A tryptophan in a loop near the N-terminus is the landmark of this site on phospholipase A2 from an unclassified Deinococcus. Around it lie mostly nonpolar side chains, an arginine and an aspartate. The binder was a nanobody, mutated in successive rounds, and each mutant was compared with the best design so far, called the reference. All structures were modelled, and the effects on binding are estimates from those models that no experiment has tested.

Target sequence: MAVVKRLGWGTPEAFAAARPRLEPLWPALDWENNGCSTPQGLGLGYRDDFAPACVVHDFAYHNLRVLEPTAANRRASDEAFRVNLRAICARKALAARPACLSAAEAYYRAVRVRGHTRFAPGT

Starting nanobody: QVQLVESGGGLVQAGGSLRLSCAASGITSGIVIMAWYRQDPGKQRALVARIVKRGITNYDDSVKGRFTISRDNAKNTVHLQMNSLKPEDTAVYYCNALNLELEESYWGQGTQVTVSS

Predicted structure:
């Protein structure tokens, strides 16, 4: 369990660095993702920018919903998502950050409001 | 250490059935996912079905409705019931088990399934 949380609640960079070694080692974990799909996928012109954060969030949802499906784990996955979205915005030019941060908050709120349907066991 | 031993493979006519079994021995507490994979010549292993300790199952789309994975937690055994077999189901089938607490994954030796037309 610790490894699933470490990856799924970590950064997109740490996830991408670990995946080539860990996916072959633990192929029975769910490594599939849909990028920034519903509920993550509001668009707003940020779908590609936020894709790395969406990949990590998908990993957390897909594995925790079958291994340890608690409201606390969903909340932790969503908070890690928010942190990752905001980190993506912090790398943009100063003038672009306010619009990016507004989109990041909208993406986070979408998973808070609608993510419970994707976090249900067996889905 | 954990050892996985597969059995139940063989030759069967199209439309027939086989039941694969995989028995885990050794320190098996902490095994939370057991799965069946298949390997075609020259390709990487592909997931066929998996079952978590809680009983939740997932299947590859090509086998849904024909294959059933089941787990006997008391015996640490996983089964794959393979019905309505087709020649394209011919492959080596491997059992896999994942222990998340020890961060370990285990493979069986593989069992050949051959479906003749």
């Amino acid at each position: 369990m610790a490894v699933v949380k470490r990856l799924g609640w970590g950064t997109p960079e740490a996830f991408a660095a670990a995946r080539p070694r860990l996916e072959p080692l633990w192929p029975a974990l769910d490594w599939e993702n849909n990028g920034c799909s519903t509920p993550q996928g509001l668009g707003l012109g940020y779908r590609d920018d936020f894709a790395p954060a969406c990949v990590v969030h998908d990993f957390a949802y897909h594995n925790l919903r079958v291994l340890e499906p608690t409201a606390a784990n969903r909340r932790a996955s969503d908070e890690a998502f928010r942190v990752n979205l905001r980190a993506i915005c912090a790398r943009k030019a100063l003038a672009a950050r306010p619009a990016c941060l507004s989109a990041a908050e909208a993406y986070y709120r979408a998973v808070r409001v609608r993510g419970h349907t994707r976090f249900a066991p067996g889905t | 250490q954990v050892q996985l031993v597969e059995s139940g493979g063989g030759l069967v006519q199209a439309g027939g059935s086989l039941r694969l079994s995989c028995a885990a021995s050794g320190i098996t507490s902490g095994i939370v996912i057991m799965a069946w994979y298949r390997q075609d010549p020259g390709k990487q292993r592909a997931l066929v079905a998996r079952i978590v300790k809680r009983g939740i199952t997932n299947y590859d789309d090509s086998v849904k409705g024909r294959f059933t994975i089941s787990r006997d937690n008391a015996k640490n055994t996983v089964h794959l019931q393979m019905n309505s077999l087709k020649p394209e189901d011919t492959a080596v089938y491997y059992c896999n088990a994942l222990n998340l607490e020890l961060e370990e994954s285990y493979w069986g030796q593989g069992t050949q399934v051959t479906v003749s037309s």

Numbering runs sequentially along each chain and follows no antibody scheme. Every mutation was in the nanobody.

## Mutant 1

Arg54 to Met in CDR2 came with Glu104 to Gln in CDR3. Arg54 had rested on target Pro69, while Glu104 only grazed target Trp26. The predicted effect on affinity was detrimental. The mutant could not be placed reliably on the target, so its contacts were unknown. Both mutations removed a charge, and neither could be singled out.

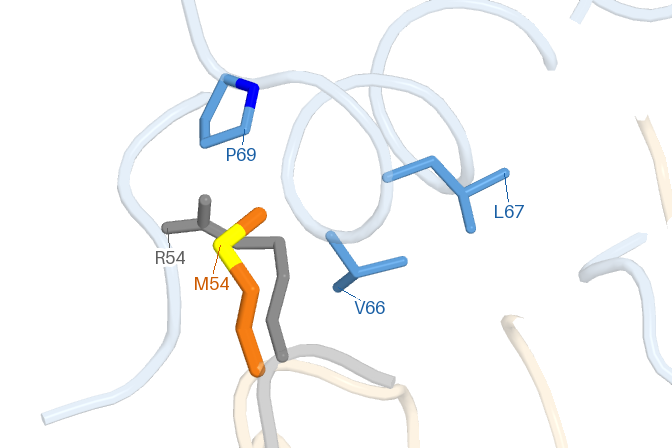
Arg54 to Met near target Val66, Leu67 and Pro69, with the old side chain gray, the new one orange and target residues blue. The close-ups each come from a single predicted structure, whose polar contacts are dashed; only those that persist from model to model count as bonds in the text.

## Mutant 2

This mutant combined Arg50 to Glu, Glu103 to Met and Ser105 to Asp. Arg50 and Ser105 had hydrogen-bonded to the backbone of target Ala28 and Leu25, respectively. Glu103 had formed a salt bridge with target Arg6 and met Trp26 through packing and a backbone hydrogen bond. Modelled affinity seemed lower than the reference's, and no dependable pose emerged. Glutamate and aspartate are poor donors to backbone carbonyls and methionine cannot form a salt bridge, so any of the three may have contributed.

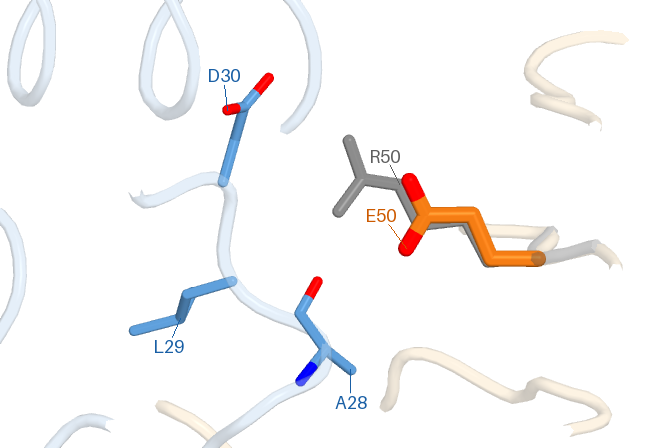
Arg50 to Glu, laid onto the earlier design's pose, near target Ala28, Leu29 and Asp30.

## Mutant 3

Leu100 to Val shortened a CDR3 side chain that lay against target Met1, Val4 and Leu67. With the reference as baseline, it lowered predicted affinity and left the binding mode uncertain. Valine, one carbon smaller, may have reached this nonpolar cluster less well.

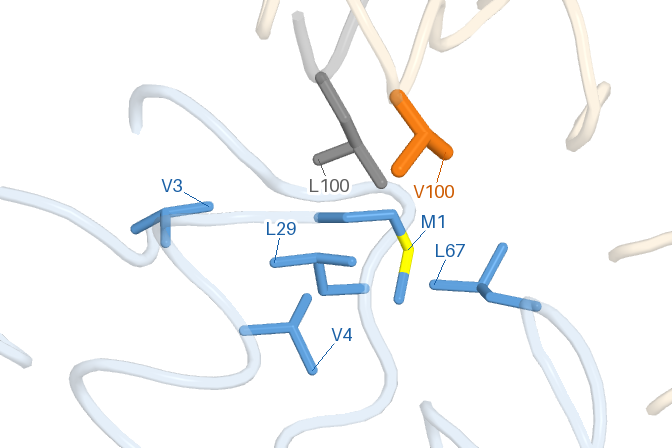
Leu100 to Val near target Met1, Val3, Val4, Leu29 and Leu67.

## Mutant 4

Ile33 to Met accompanied Leu98 to Arg and Leu100 to Gln. Ile33, in CDR1, had touched target Ala28 and Leu67. Leu98 had covered target Trp26, Ala28 and Leu29, and Leu100 its nonpolar cluster. The expected effect on affinity was unfavorable, with no trustworthy complex to inspect. Burying charged or polar groups against hydrocarbon costs them their water, a plausible but unisolated cause.

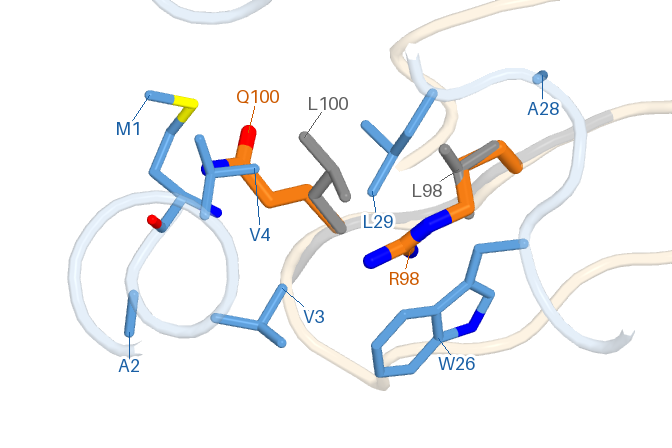
Leu100 to Gln and Leu98 to Arg, laid onto the earlier design's pose, near target Met1, Val4, Trp26 and Leu29.

## Mutant 5

Ile33 to Met was next paired with Arg50 to Thr and Glu104 to Asp. The old residues had supplied packing against target Ala28 and Leu67, a hydrogen bond to Ala28 and a glancing touch on Trp26, respectively. Predicted affinity appeared to fall below the reference's, and the pose was unresolved. Threonine was probably too short to replace arginine's hydrogen bond, though the other mutations may also have mattered.

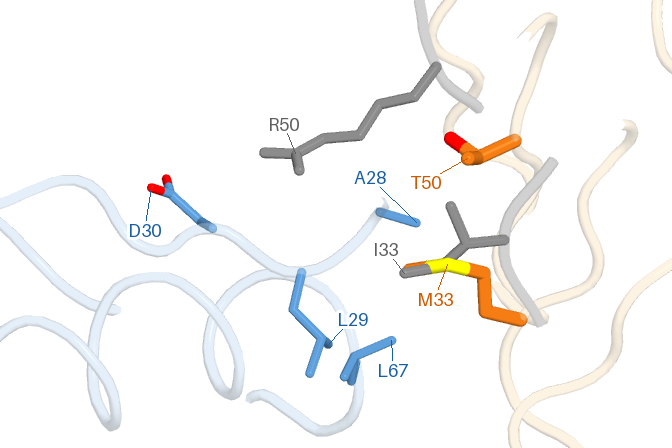
Ile33 to Met and Arg50 to Thr near target Ala28, Leu29, Asp30 and Leu67.

## Mutant 6

Arg54 to Tyr and Glu103 to Met replaced the residue on target Pro69 and the one bridging to target Arg6. Against the reference, the pair reduced computed affinity. No reliable placement was found. Losing the salt bridge was a likely cost, but it could not be separated from the tyrosine's effect.

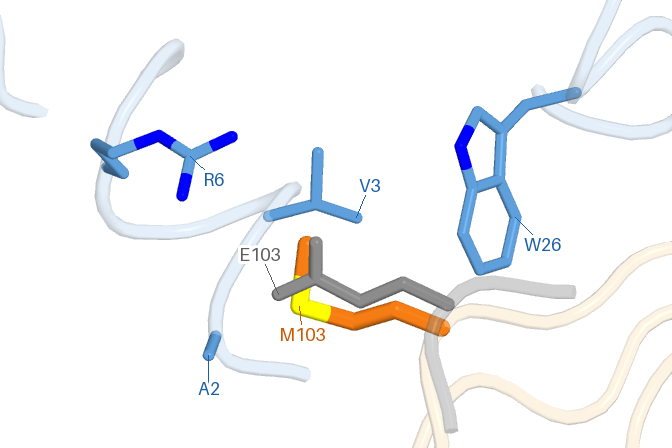
Glu103 to Met near target Val3, Arg6 and Trp26.

## Mutant 7

Leu98 to Phe changed only the residue covering target Trp26, Ala28 and Leu29. The predicted effect on affinity was beneficial, and this mutant became the reference. Phe98 lay against Trp26 and Leu29 but no longer Ala28, and nanobody Leu100 lost touch with target Val4. A broad aromatic ring probably fitted the tryptophan and leucine well enough to outweigh those losses.

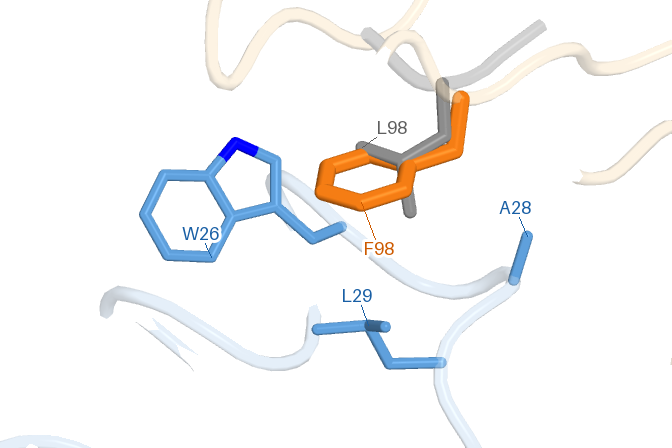
Leu98 to Phe near target Trp26, Ala28 and Leu29.

## Mutant 8

Phe98 to Leu was combined with Ser105 to Asp. Phe98 had contacted target Trp26 and Leu29, while Ser105 bonded to the target's Leu25 backbone and touched Trp26. Modelled affinity seemed far lower than the reference's, with no credible pose. The reversion undid the preceding gain, and aspartate may have added a penalty by lacking serine's hydroxyl donor.

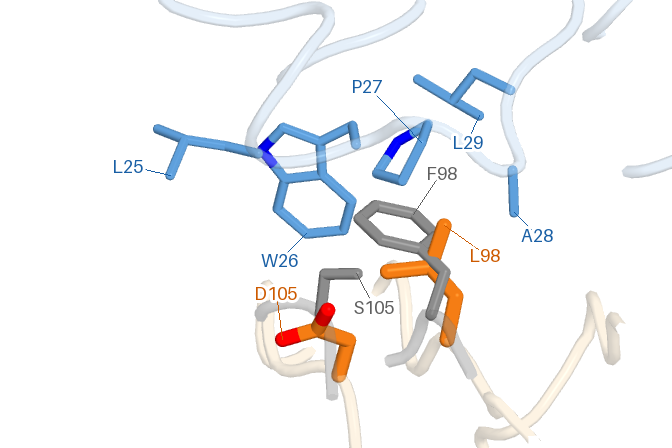
Phe98 to Leu and Ser105 to Asp near target Leu25, Trp26 and Leu29.

## Mutant 9

Arg50 to Val, Arg54 to Tyr and Phe98 to Trp came together. In this reference, Arg50 bonded to target Ala28 and also formed a salt bridge with Asp30. Arg54 met target Pro69, and Phe98 met Trp26 and Leu29. The combination sharply lowered predicted affinity from baseline and could not be positioned with confidence. Valine can make neither of Arg50's polar interactions, so the result said little about tryptophan itself.

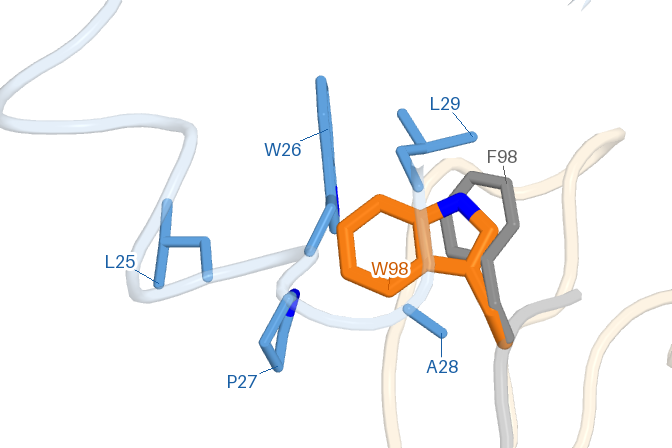
Phe98 to Trp, laid onto the earlier design's pose, near target Trp26, Ala28 and Leu29.

## Mutant 10

Ile56 to Asp altered a CDR2 residue resting on target Val66. The expected effect on affinity was detrimental, and the pose became uncertain. In this background, trading a nonpolar contact for a charge may have loosened the edge of the interface.

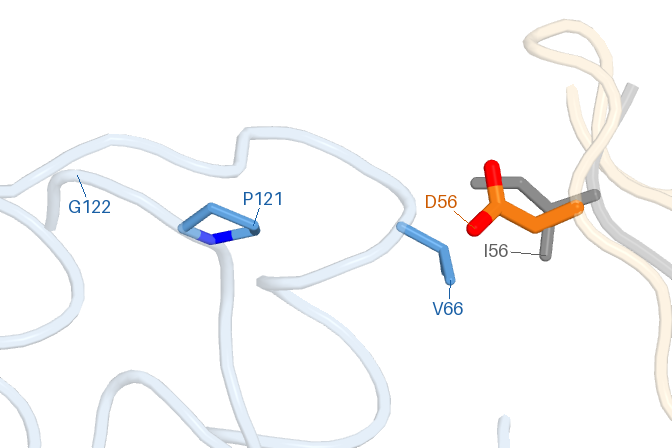
Ile56 to Asp near target Val66, Pro121 and Gly122.

## Mutant 11

Val52 to Tyr came with Leu100 to Ile. Val52 had touched target Val66, and Leu100 now touched only target Met1. Predicted affinity appeared far higher than the reference's, and both mutations were carried forward. Tyr52 spanned target Val66 and Leu67, Ile100 stayed on Met1, and nanobody Ile33 lost contact with Leu67. The ring's wider coverage was a plausible source of the gain, although neither mutation was tested alone.

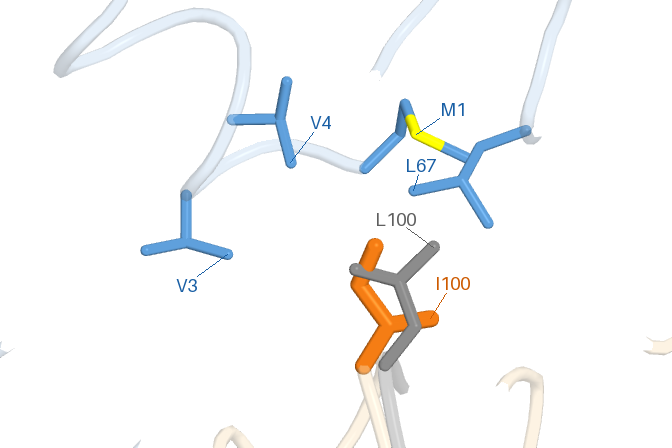
Leu100 to Ile near target Met1, Val3, Val4 and Leu67.

## Mutant 12

This mutant carried Val32 to Ala, Ile56 to Asp and Ser105 to Thr. Val32 had contacted target Leu67, Ile56 had touched Val66 and Pro121, and Ser105 had bonded to Leu25 and brushed Trp26. With the reference as baseline, the set raised computed affinity, and all three were kept.

Ala32 scarcely reached Leu67, Asp56 retained only Val66, and Thr105 preserved the hydrogen bond but not the Trp26 contact. Nanobody Ile100 gained target Val3, while framework Tyr37 stopped packing against target Pro27. These contacts did not readily explain the gain. Asp56 had been unfavorable alone, so either Tyr52 and Ile100 made it tolerable or the accompanying mutations outweighed it.

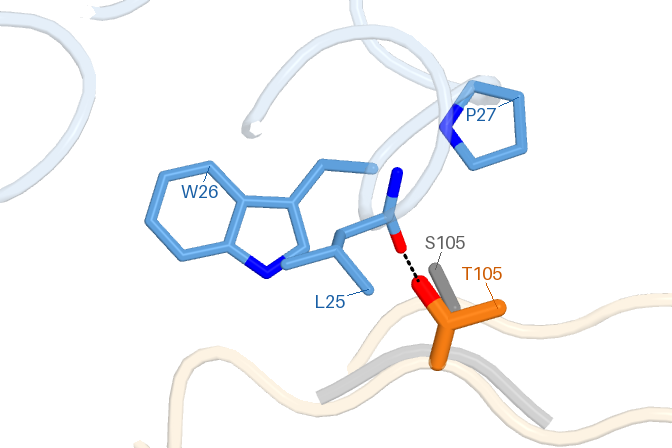
Ser105 to Thr near target Leu25, Trp26 and Pro27.

## Mutant 13

Asn99 to Asp changed a CDR3 residue with no consistent target contact. Essentially no effect on affinity was expected, and the reference stayed. Asp99 also made no lasting contact, which probably explained the tolerance, although nanobody Arg50 lost a hydrogen bond to the target's Leu29 backbone.

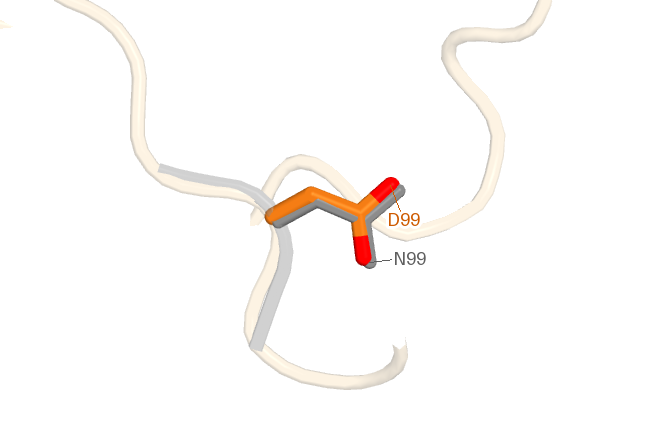
Asn99 to Asp, with no target residue close enough to be drawn.

## Mutant 14

Arg54 to Asn accompanied Phe98 to Leu. Arg54 had lain across target Leu67 and Pro69, and Phe98 across Trp26 and Leu29. Modelled affinity seemed far below the reference's.

Asn54 only grazed target Val66. Leu98 kept both contacts and added Ala28, and nanobody Ile100 gained a backbone hydrogen bond with target Met1. However, nanobody Tyr52 lost target Leu67, Ile100 lost Val3, and Glu103 lost its salt bridge to Arg6. The two smaller side chains apparently unsettled contacts well beyond their own.

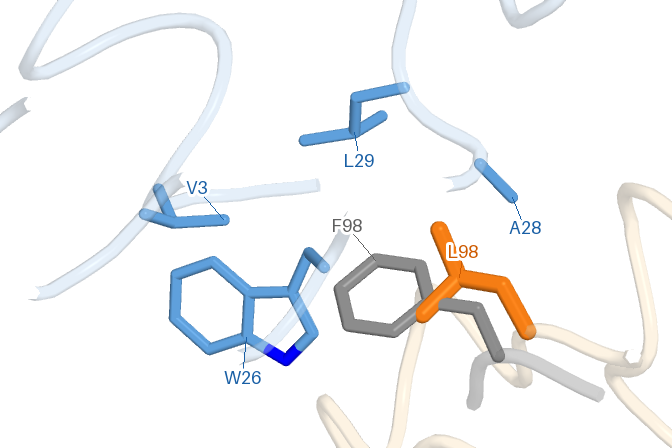
Phe98 to Leu near target Val3, Trp26, Ala28 and Leu29.

## Mutant 15

Tyr52 to Asn and Lys53 to Ile joined Phe98 to Leu. Tyr52 had covered target Val66 and Leu67, Lys53 had no regular partner, and Phe98 had met target Trp26 and Leu29. Relative to the reference, predicted affinity dropped steeply, and no convincing pose remained. Removing both rings probably weakened two nonpolar patches at once.

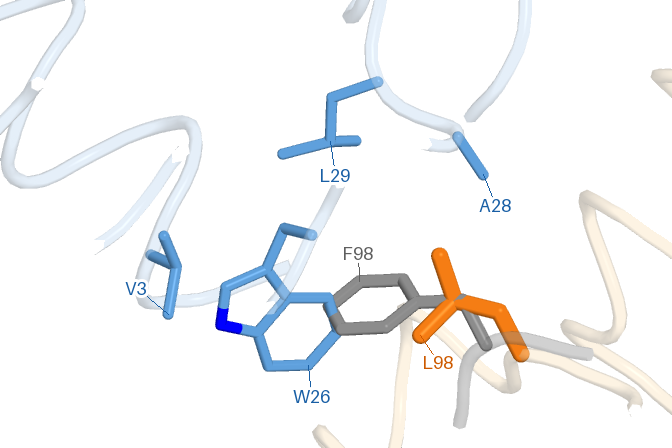
Phe98 to Leu near target Trp26, Ala28 and Leu29, with Val3 also drawn.

## Mutant 16

Ile33 to Leu was paired with Glu103 to Phe. Ile33 had contacted target Ala28 and Leu29. Glu103 had touched target Val3 and Trp26, besides its salt bridge to Arg6 and backbone bond to Trp26. The predicted effect on affinity was strongly detrimental, leaving no reliable complex. Phenylalanine cannot pair with arginine's charge, though the altered branching at position 33 may have contributed.

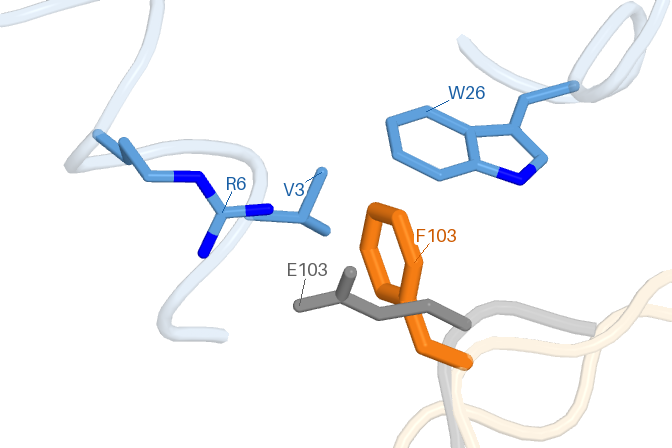
Glu103 to Phe, laid onto the earlier design's pose, near target Val3, Arg6 and Trp26.

## The final design

Mutant 12 was the best overall, with a confidently modelled interface and far higher predicted affinity than the start. It carried Val32 to Ala, Val52 to Tyr, Ile56 to Asp, Leu98 to Phe, Leu100 to Ile and Ser105 to Thr.

Final nanobody: QVQLVESGGGLVQAGGSLRLSCAASGITSGIAIMAWYRQDPGKQRALVARIYKRGDTNYDDSVKGRFTISRDNAKNTVHLQMNSLKPEDTAVYYCNAFNIELEETYWGQGTQVTVSS

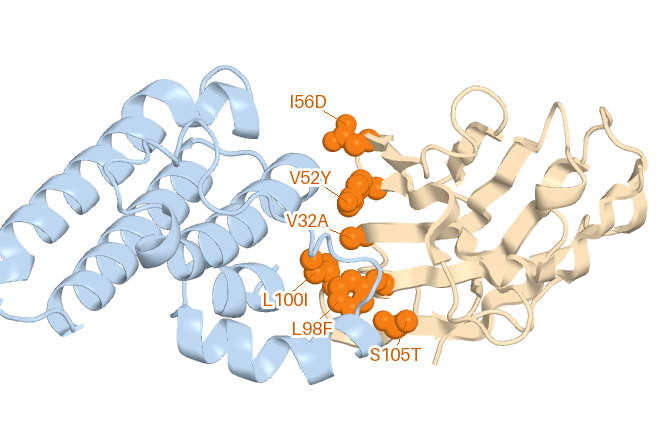
The whole final complex, with the target pale blue, the nanobody pale orange and side chains that differ from the start as orange spheres.

## What the target wants

The predictions favored nonpolar cover on three target patches. Trp26 and Leu29 preferred phenylalanine to leucine at nanobody position 98, the only gain traced to a single mutation. Val66 and Leu67 were covered by nanobody Tyr52, with Arg54 extending to Pro69. Met1 and Val3 were met by Ile100, a position where valine had fared worse than leucine.

The favored designs also kept their polar anchors: nanobody Arg50 for target Asp30 and the Ala28 and Leu29 backbone, Glu103 for Arg6 and Trp26, Tyr37 for the Pro27 backbone, and a small hydroxyl side chain at 105 for the Leu25 backbone.

The models argued against shrinking position 98 or 100, making those positions polar, putting aspartate at 105, and replacing Ile33, Arg50, Arg54 or Glu103, although most of that evidence came from combined mutations. Aspartate was tolerated at 99, while at 56 it appeared in a favored design only alongside other changes.